# A two-helix binder on a winged helix-turn-helix protein, one swap at a time

The target is a winged helix-turn-helix domain-containing protein from Streptomyces shenzhenensis. The binder covers a surface with two characters. One part is mostly apolar: the target's Trp58, Leu63, Ala66, Ala69 and Val72, with Glu65 and Glu73 close by. The other is rich in charge: the target's Arg31, Lys32 and Arg76, again with Glu73 in reach.

The binder is a small protein of 65 residues. Its first helix lies along the apolar part, with Phe14 near the middle, Glu7 and Leu10 towards one end, and Tyr20 and Glu21 towards the other. Its second helix, from about Ser50 to Asp62, faces the charged part and carries several acids.

Everything here, structures and outcomes alike, is a model's prediction; nothing has been measured in a laboratory.

Target sequence: MTDGHRPAGRLALHPDTRAVTLDGRTVRLSRKEFQLLALFVAEPDTVHTAAELVRRVWHAPPLPEAGPAVDVEVARLRAKLGFPPFLHGRRGAGYRLDASALSEAGPADAEGADPE

Starting binder sequence: MTEKDQEIVLRFMFELLFVYEKYKKLARKLRKKGKKKEAKEAKRIYKEISDSIDELQDDFEDAIA

The predicted pose of the binder on its target:
Amino acid sequence: MTDGHRPAGRLALHPDTRAVTLDGRTVRLSRKEFQLLALFVAEPDTVHTAAELVRRVWHAPPLPEAGPAVDVEVARLRAKLGFPPFLHGRRGAGYRLDASALSEAGPADAEGADPE
Amino acid sequence: MTEKDQEIVLRFMFELLFVYEKYKKLARKLRKKGKKKEAKEAKRIYKEISDSIDELQDDFEDAIA
């Protein structure tokens, strides 16, 4: 079922086909990469730890190597998306997607409007 | 497939991700040293590993569905 109430933006997900539209171009993702992105999109502006992603995306018990492996999966996702500036984070600190990527229109990006 | 078997396969998949990462880091180091041909070869390798990871993860999910 598509997310029919989400506003249009730079990034849109199509669950039936695992297709992603980013700034007007289509990106094909693996199932795991799509699942990761869908979680970020469903909970924007929220830091997600690698341990959380292991549980929620891989449905796996906490294994010592799982967190580092998830860090590598996020890196693969970023590369396929062309290193988008709205997907933040680094290993050990967790990952966050800016809500602005989902509903942001260009004029709202005026310089100095968001020093954060 | 038992929960223990699934964990073994999952750990194997994680090890493949680590091999991918090592080749990606190697490619970056080689580019910084100006060793372009060697960097392109390392990149070819990690791209193939990445494709294999995608296929194996999908097959694993299908097997436990």
């Amino acid at each position: 079922m598509t997310d029919g109430h989400r506003p249009a933006g730079r990034l849109a997900l199509h669950p039936d086909t695992r297709a992603v539209t980013l700034d007007g171009r289509t990106v094909r993702l693996s199932r795991k990469e799509f699942q990761l992105l869908a979680l970020f999109v469903a909970e924007p502006d929220t830091v997600h730890t690698a341990a959380e992603l292991v549980r929620r995306v891989w449905h796996a018990p906490p294994l010592p190597e799982a967190g580092p492996a998830v860090d590598v999966e996020v890196a693969r996702l970023r590369a396929k998306l062309g290193f988008p500036p709205f997907l933040h984070g680094r290993r050990g600190a967790g990952y966050r997607l800016d809500a602005s990527a989902l509903s942001e229109a260009g004029p709202a990006d005026a310089e100095g409007a968001d020093p954060e | 497939m038992t929960e223990k078997d699934q964990e073994i396969v999952l750990r194997f998949m994680f090890e493949l991700l680590f091999v991918y990462e090592k080749y990606k880091k190697l490619a970056r180091k080689l580019r910084k040293k100006g060793k372009k041909k060697e960097a392109k070869e390392a990149k070819r390798i990690y791209k193939e590993i990445s494709d294999s990871i995608d296929e194996l993860q999908d097959d694993f999910e299908d097997a436990i569905a």

Each candidate below changes the best design so far. Try to guess each answer before reading on.

## Y20F

Tyr20 sits on the binder's first helix. Is Y20F a neutral change as far as predicted binding goes?

No, it's beneficial by prediction, and the swap is kept. Tyr20 rests against the target's Val72 and Arg76, and Phe20 touches the same two residues. The tyrosine's hydroxyl had no hydrogen bond to the target, so a likely reason is that the less polar ring suits this contact better. Elsewhere, the binder's Gln57 gains a hydrogen bond to the target's Trp58, while Asp58 loses its salt bridge with the target's Arg18.

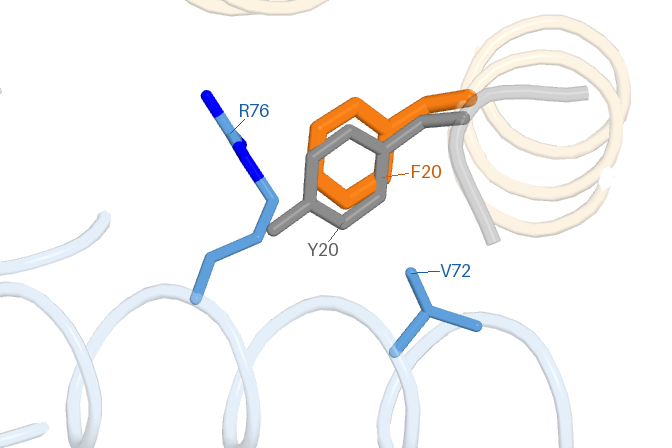
Close-up of Y20F, with the old side chain in gray, the new one in orange and the target's Val72 and Arg76 in blue. Each close-up shows one of several predicted models, with close polar atoms joined by dashes; the description keeps to bonds found in a majority of the models.

## S50G

Ser50 sits at the start of the second helix's contact with the target. Is S50G expected to be affinity-enhancing or affinity-reducing?

It is expected to be enhancing, and the best design so far now carries Gly50 as well as Phe20. Ser50 makes two kinds of hydrogen bond to the target's Arg76, one from its backbone and one from its side chain. Glycine keeps only the backbone one, and Phe20 loses its contact with the target's Val72. These changes are losses, so the contacts don't explain the predicted gain.

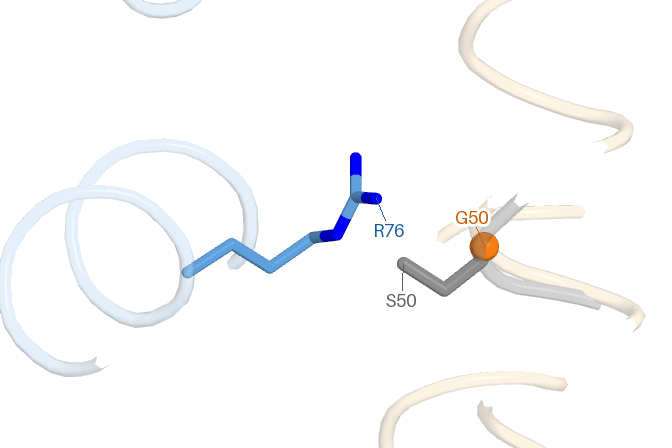
Close-up of S50G, with the target's Arg76.

## R11Y

Arg11 is on the first helix, near the target's Leu63 and Glu65. If R11Y were made, would you call the result a stronger or weaker predicted binder?

Much weaker, according to the model, so Arg11 stays. Arginine touches both target residues and forms a salt bridge with Glu65. Tyr11 still lies against Glu65 but no longer reaches Leu63, and the salt bridge is gone. The probable cause is the lost positive charge: an uncharged ring cannot pair with the target's acid.

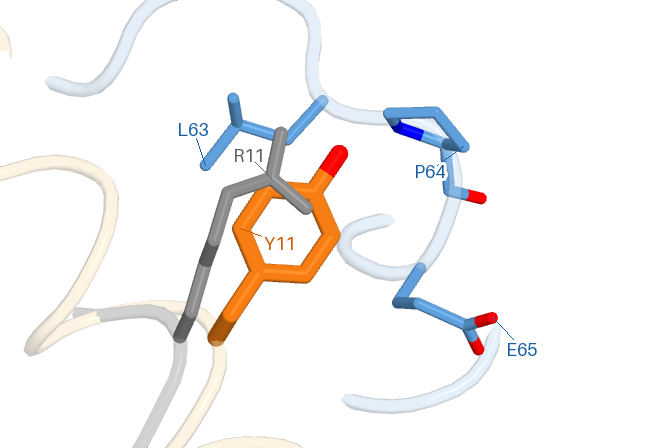
Close-up of R11Y, with the target's Leu63, Pro64 and Glu65.

## D58W

Asp58 is on the second helix, facing the target's Arg31. Imagine a version of this binder that differs from the best design so far only by D58W. How would its predicted affinity for the target compare?

Far lower than the reference, so the swap is dropped. Asp58 pairs with the target's Arg31 through a salt bridge. The new tryptophan spreads over the target's Arg18, Ser30 and Arg31, but carries no charge to pair with. Nearby, the binder's Gln57 and Glu61 lose hydrogen bonds to the target's Trp58 and Gln35. Broader contact apparently does not make up for the missing acid.

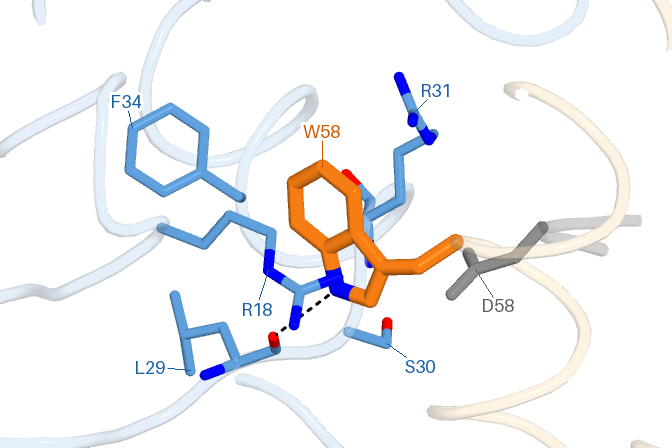
Close-up of D58W, with the target's Arg18, Leu29, Ser30, Arg31 and Phe34.

## F14R

Phe14 sits in the middle of the first helix, against the target's Glu65, Ala66 and Ala69. Can F14R be regarded as beneficial for predicted engagement of the target?

No, it is strongly detrimental by prediction, and Phe14 remains. The model no longer places this candidate on the target with any confidence, so there are no new contacts to interpret. Glu65 might seem to invite a positive charge, but the two alanines offer it nothing. The likely problem is putting a charged side chain where an apolar ring had been.

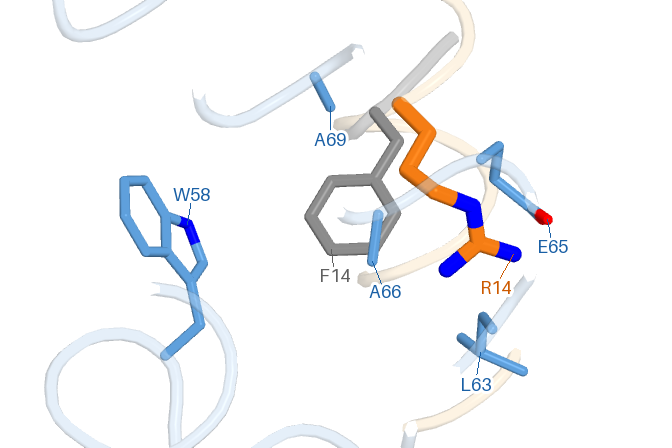
Close-up of F14R, laid onto the earlier design's pose, with the target's Trp58, Leu63, Glu65, Ala66 and Ala69.

## Q57F

Gln57 lies on the second helix, between the target's Lys32 and Trp58. Should we expect Q57F to boost predicted binding?

No, expect a steep decline; glutamine is retained. Gln57 rests on Lys32 and hydrogen-bonds to Trp58. Phe57 still covers Lys32 and now lies against Trp58 too, but it cannot form that hydrogen bond. The loss of a polar group is a reasonable explanation, even though two aromatic side chains now meet.

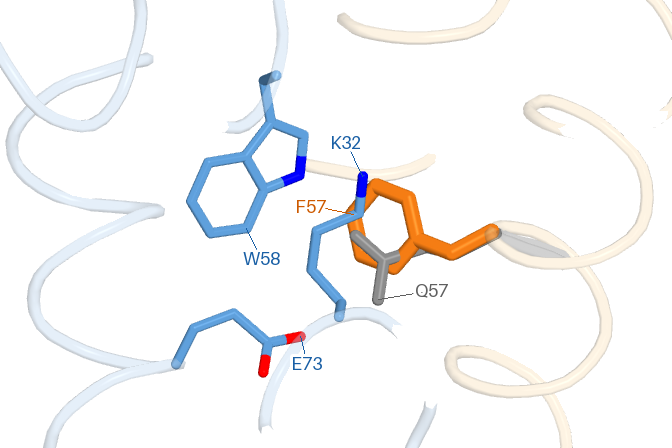
Close-up of Q57F, with the target's Lys32, Trp58 and Glu73.

## G50K

Gly50 is the residue whose backbone hydrogen-bonds to the target's Arg76. Is G50K a neutral change as far as predicted binding goes?

No, it's detrimental, and severely so in the model's view. Gly50 is kept. Lys50 has no lasting contact with the target, the backbone hydrogen bond disappears, and the whole binder is placed differently. Lysine is both much larger than glycine and positively charged, like the Arg76 it would face. Either property could be to blame, and this candidate cannot separate them.

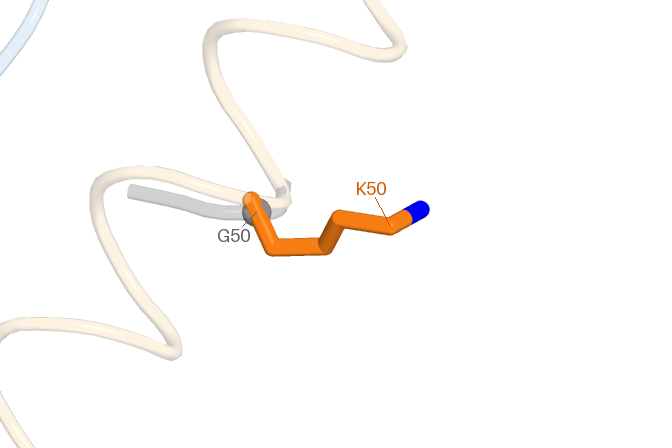
Close-up of G50K, with the old binder laid onto the new pose and no target residue near enough to be drawn.

## Q57P

Here position 57 on the second helix comes up again, with a very different side chain. Is Q57P expected to be affinity-enhancing or affinity-reducing?

Expected to be strongly reducing, so Gln57 stays once more. Pro57 loses both the contact with the target's Lys32 and the hydrogen bond to Trp58. Asp54 and Glu61 on the same helix also lose contacts, with the target's Ser30 and Gln35. Two gains, Leu10 against Trp58 and Asp58 pairing with Arg18, do not rescue it. Proline generally fits poorly within a helix, which may be why the disturbance spreads.

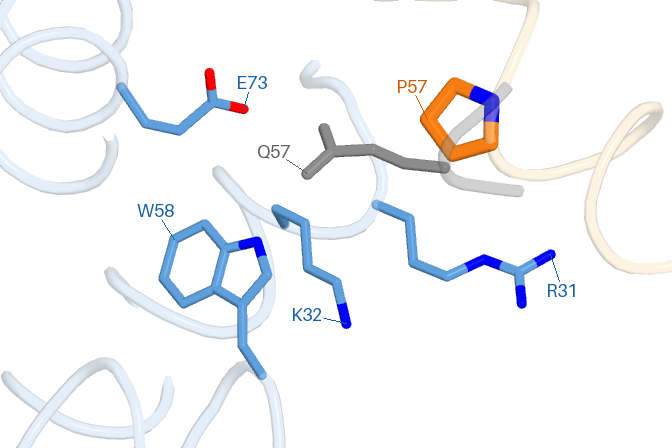
Close-up of Q57P, with the target's Arg31, Lys32, Trp58 and Glu73.

## L17A

Leu17 is on the first helix, one turn on from Phe14. If L17A were made, would you call the result a stronger or weaker predicted binder?

Weaker, so leucine is kept. Leu17 reaches the target's Ala69, Val72 and Glu73; Ala17 still meets the first two but falls short of Glu73. The binder's Phe14 and Phe20 pick up contacts with Leu63 and Val72, while Phe18 loses Ala69. The simplest reading is that alanine is too small to fill the space leucine occupied.

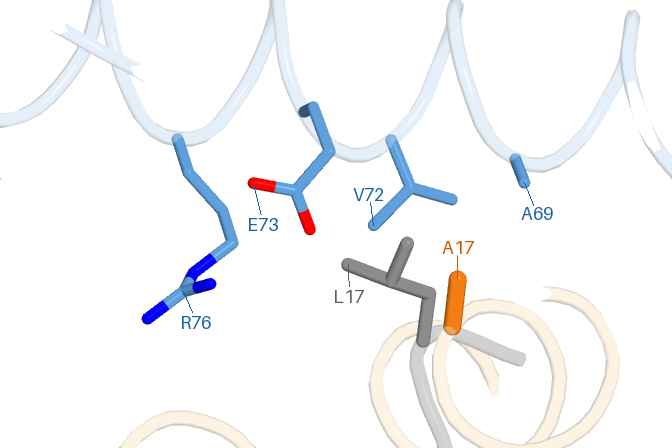
Close-up of L17A, with the target's Ala69, Val72, Glu73 and Arg76.

## E7I

Glu7, near the start of the first helix, lies against the target's Leu63. Imagine a version of this binder that differs from the best design so far only by E7I. How would its predicted affinity compare?

Much lower than the reference, and Glu7 is retained. This is a surprise on paper, since an apolar isoleucine ought to suit an apolar leucine. Yet the model finds no reliable placement for the candidate. Glu7's single contact does not explain so large a predicted loss.

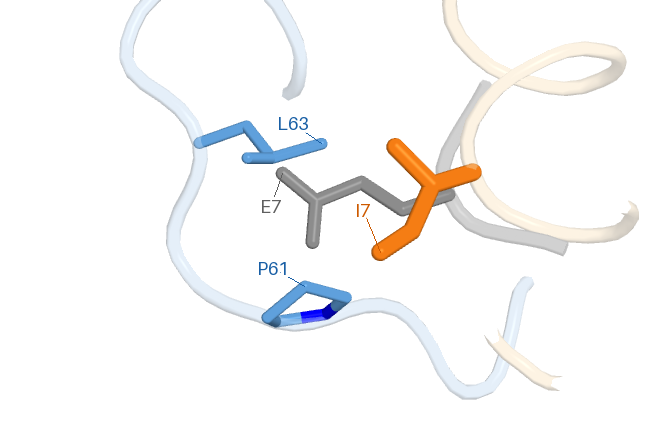
Close-up of E7I, laid onto the earlier design's pose, with the target's Pro61 and Leu63.

## F14E

Back to the middle of the first helix, now with a negative charge. Can F14E be regarded as beneficial for predicted engagement of the target?

No, it is predicted to be highly detrimental, so the phenylalanine stays. As with arginine here, the model cannot settle on a trustworthy complex. Glutamate would bring its charge to an apolar patch and, in addition, close to the target's own acid, Glu65. Since both signs of charge fail at this position, charge itself seems unwelcome.

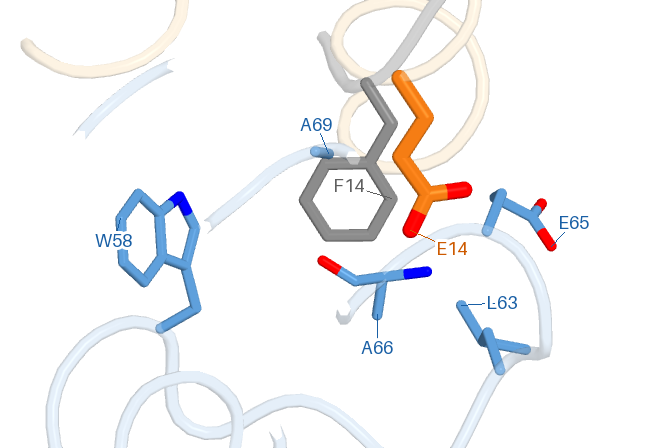
Close-up of F14E, laid onto the earlier design's pose, with the target's Trp58, Leu63, Glu65, Ala66 and Ala69.

## D58I

Asp58 on the second helix still pairs with the target's Arg31. Should we expect D58I to boost predicted binding?

No, expect a sharp decline; the aspartate remains. Ile58 has only a marginal contact with Arg31, and the salt bridge is gone. Gln57 also loses its hydrogen bond to the target's Trp58, although the binder's Glu61 now leans on Arg31. A large aromatic and a mid-sized apolar side chain both do badly here, which points to the missing negative charge.

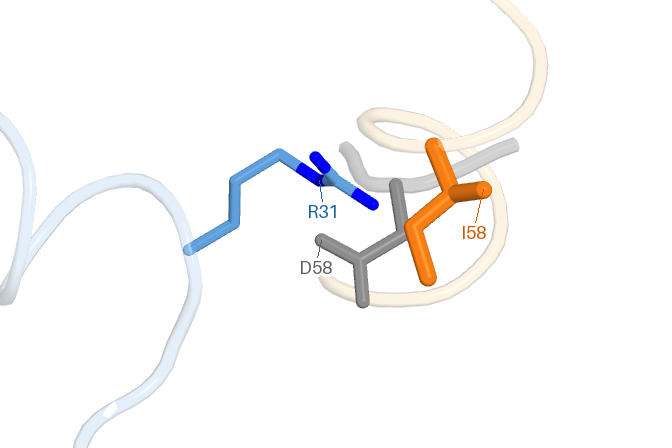
Close-up of D58I, with the target's Arg31.

## F18L

Phe18 is on the first helix, against the target's Glu65, Pro68 and Ala69. Is F18L a neutral change as far as predicted binding goes?

No, it's beneficial by prediction, and Leu18 joins Phe20 and Gly50 in the best design so far. Leucine keeps Pro68 and Ala69 but gives up Glu65. Meanwhile Phe14 gains contact with the target's Ala60 and Leu63, and Phe20 regains Val72. Arg11 no longer rests against Glu65. Perhaps the smaller side chain lets its neighbors settle more closely onto the apolar surface.

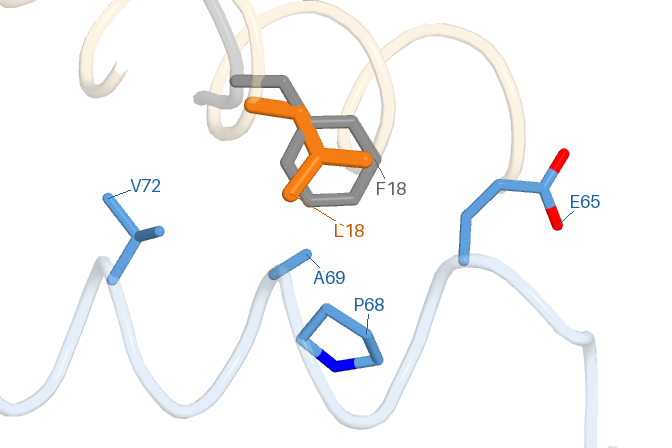
Close-up of F18L, with the target's Glu65, Pro68, Ala69 and Val72.

## F14L

With Leu18 in place, Phe14 touches the target's Trp58, Ala60, Leu63, Glu65, Ala66 and Ala69. Is F14L expected to be affinity-enhancing or affinity-reducing?

Expected to be strongly reducing, so Phe14 is kept. Leu14 still covers Glu65, Ala66 and Ala69 but loses Trp58, Ala60 and Leu63. The binder's Glu61 gains a contact with Arg31, which does not compensate. Leucine is apolar too, so the shortfall is probably one of size and reach.

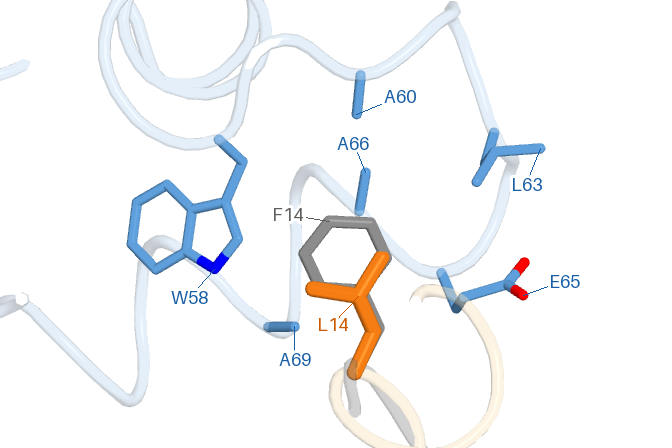
Close-up of F14L, with the target's Trp58, Ala60, Leu63, Glu65, Ala66 and Ala69.

## L10V

Leu10, on the first helix, now touches the target's Ala60. If L10V were made, would you call the result a stronger or weaker predicted binder?

Weaker, and leucine stays. Val10 trades Ala60 for the target's Trp58. Around it, the binder's Glu7, Arg11 and Glu61 gain contacts with Pro61, Glu65 and Arg31. A tally of contacts would therefore not foretell this result. Valine's smaller size may leave the apolar surface less well filled, but that is tentative.

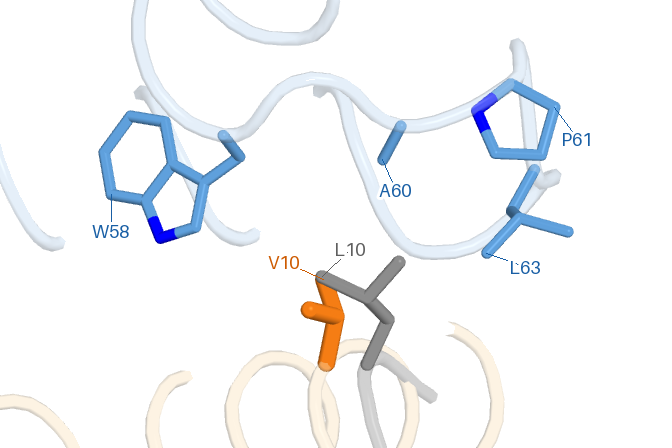
Close-up of L10V, with the target's Trp58, Ala60, Pro61 and Leu63.

## E7V

Position 7 returns, again with an apolar replacement. Imagine a version of this binder that differs from the best design so far only by E7V. How would its predicted affinity compare?

Far lower than the reference, so Glu7 is retained. Once more the model offers no dependable complex. Valine and isoleucine behave alike here, so the preference for glutamate over these two looks consistent, but its contact with the target's Leu63 still does not reveal why.

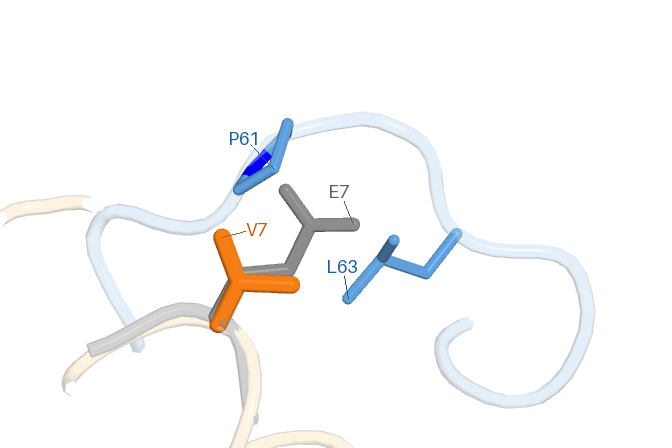
Close-up of E7V, laid onto the earlier design's pose, with the target's Pro61 and Leu63.

## F14Y

This swap keeps the ring at position 14 and adds a hydroxyl. Can F14Y be regarded as beneficial for predicted engagement of the target?

No, it is detrimental, though less drastically than the other replacements at this position. Phe14 stays. Tyr14 holds on to the target's Leu63, Glu65, Ala66 and Ala69 but loses Trp58 and Ala60, and Leu18 loses Ala69. The added polar group is the likely culprit, as it gains no hydrogen bond to the target in return.

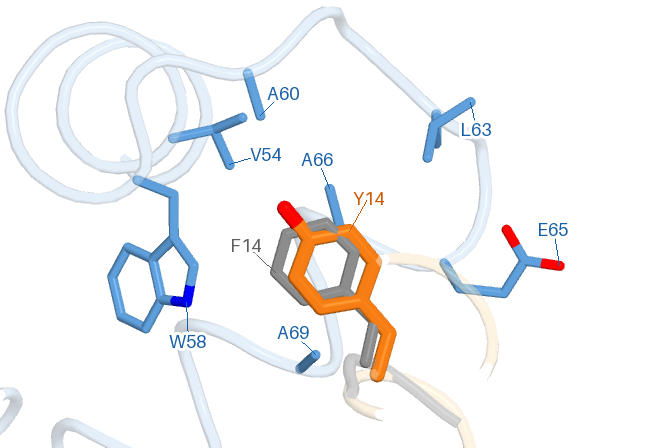
Close-up of F14Y, with the target's Val54, Trp58, Ala60, Leu63, Glu65, Ala66 and Ala69.

## L17H

Leu17 spans the target's Ala69, Val72 and Glu73. Should we expect L17H to boost predicted binding?

No, expect no real change; the best design so far keeps leucine. His17 touches the same three residues and adds a hydrogen bond to Glu73, while the neighboring Leu18 loses Ala69. The new polar contact may roughly offset what is lost. Unlike alanine, histidine is large enough to maintain the full reach.

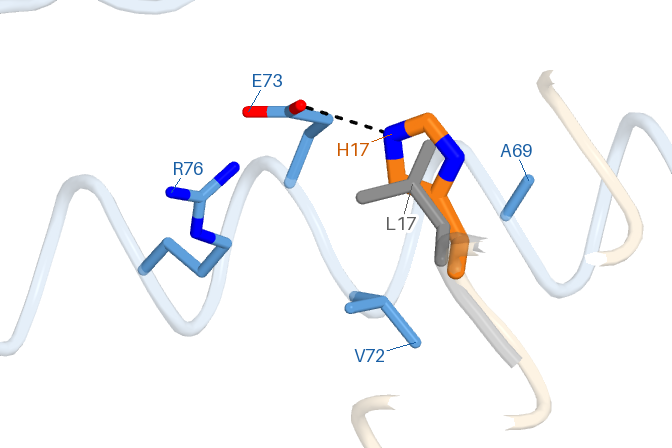
Close-up of L17H, with the target's Ala69, Val72, Glu73 and Arg76.

## R11K

Arg11 forms a salt bridge with the target's Glu65. Is R11K a neutral change as far as predicted binding goes?

Yes, neutral by prediction, and the design stays as it was, with arginine. Lys11 keeps the salt bridge and lies against Glu65 instead of Leu63, while the binder's Glu7 gains the target's Pro61. Keeping the positive charge, which tyrosine could not do, probably accounts for the even result.

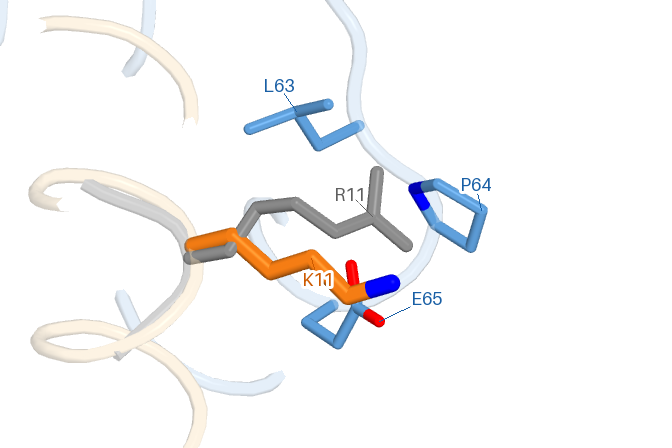
Close-up of R11K, with the target's Leu63, Pro64 and Glu65.

## The design that comes out on top

The overall best carries three swaps, Y20F, S50G and F18L, and is predicted to be far better than the starting binder.

Final binder sequence: MTEKDQEIVLRFMFELLLVFEKYKKLARKLRKKGKKKEAKEAKRIYKEIGDSIDELQDDFEDAIA

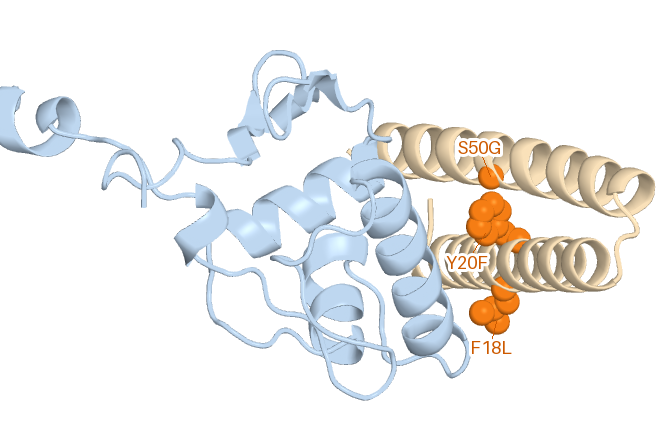
The whole final complex, with the target in pale blue, the binder in pale orange and the side chains that differ from the start as orange spheres.

## What this target wants from a binder

On the first helix, the predictions favor an apolar face with the right sizes. Position 14 is the centerpiece and wants phenylalanine: charge of either sign, a smaller leucine and a more polar tyrosine all lose ground. Position 10 prefers leucine to valine. Position 17 needs reach, which leucine and histidine have and alanine lacks. Bigger is not always better, though: position 18 prefers leucine to phenylalanine. Position 20 favors phenylalanine over tyrosine.

Charge matters at the edges. Position 11 should be positive, arginine or lysine, to meet the target's Glu65. Position 58 should keep its aspartate for the target's Arg31, since neither tryptophan nor isoleucine replaces it. Position 57 favors glutamine, which can hydrogen-bond, over phenylalanine or proline.

Two preferences are clearer than their causes. Position 50 favors glycine over serine and strongly disfavors lysine. Position 7 favors glutamate over isoleucine or valine, although it sits beside an apolar leucine.

In short, the predictions favor a well-fitted apolar stripe against the target's Trp58, Leu63, Ala66 and Ala69, flanked by charges opposite to the target's own. They advise against placing charge in the middle of that stripe, or trading a paired or hydrogen-bonding side chain for mere bulk.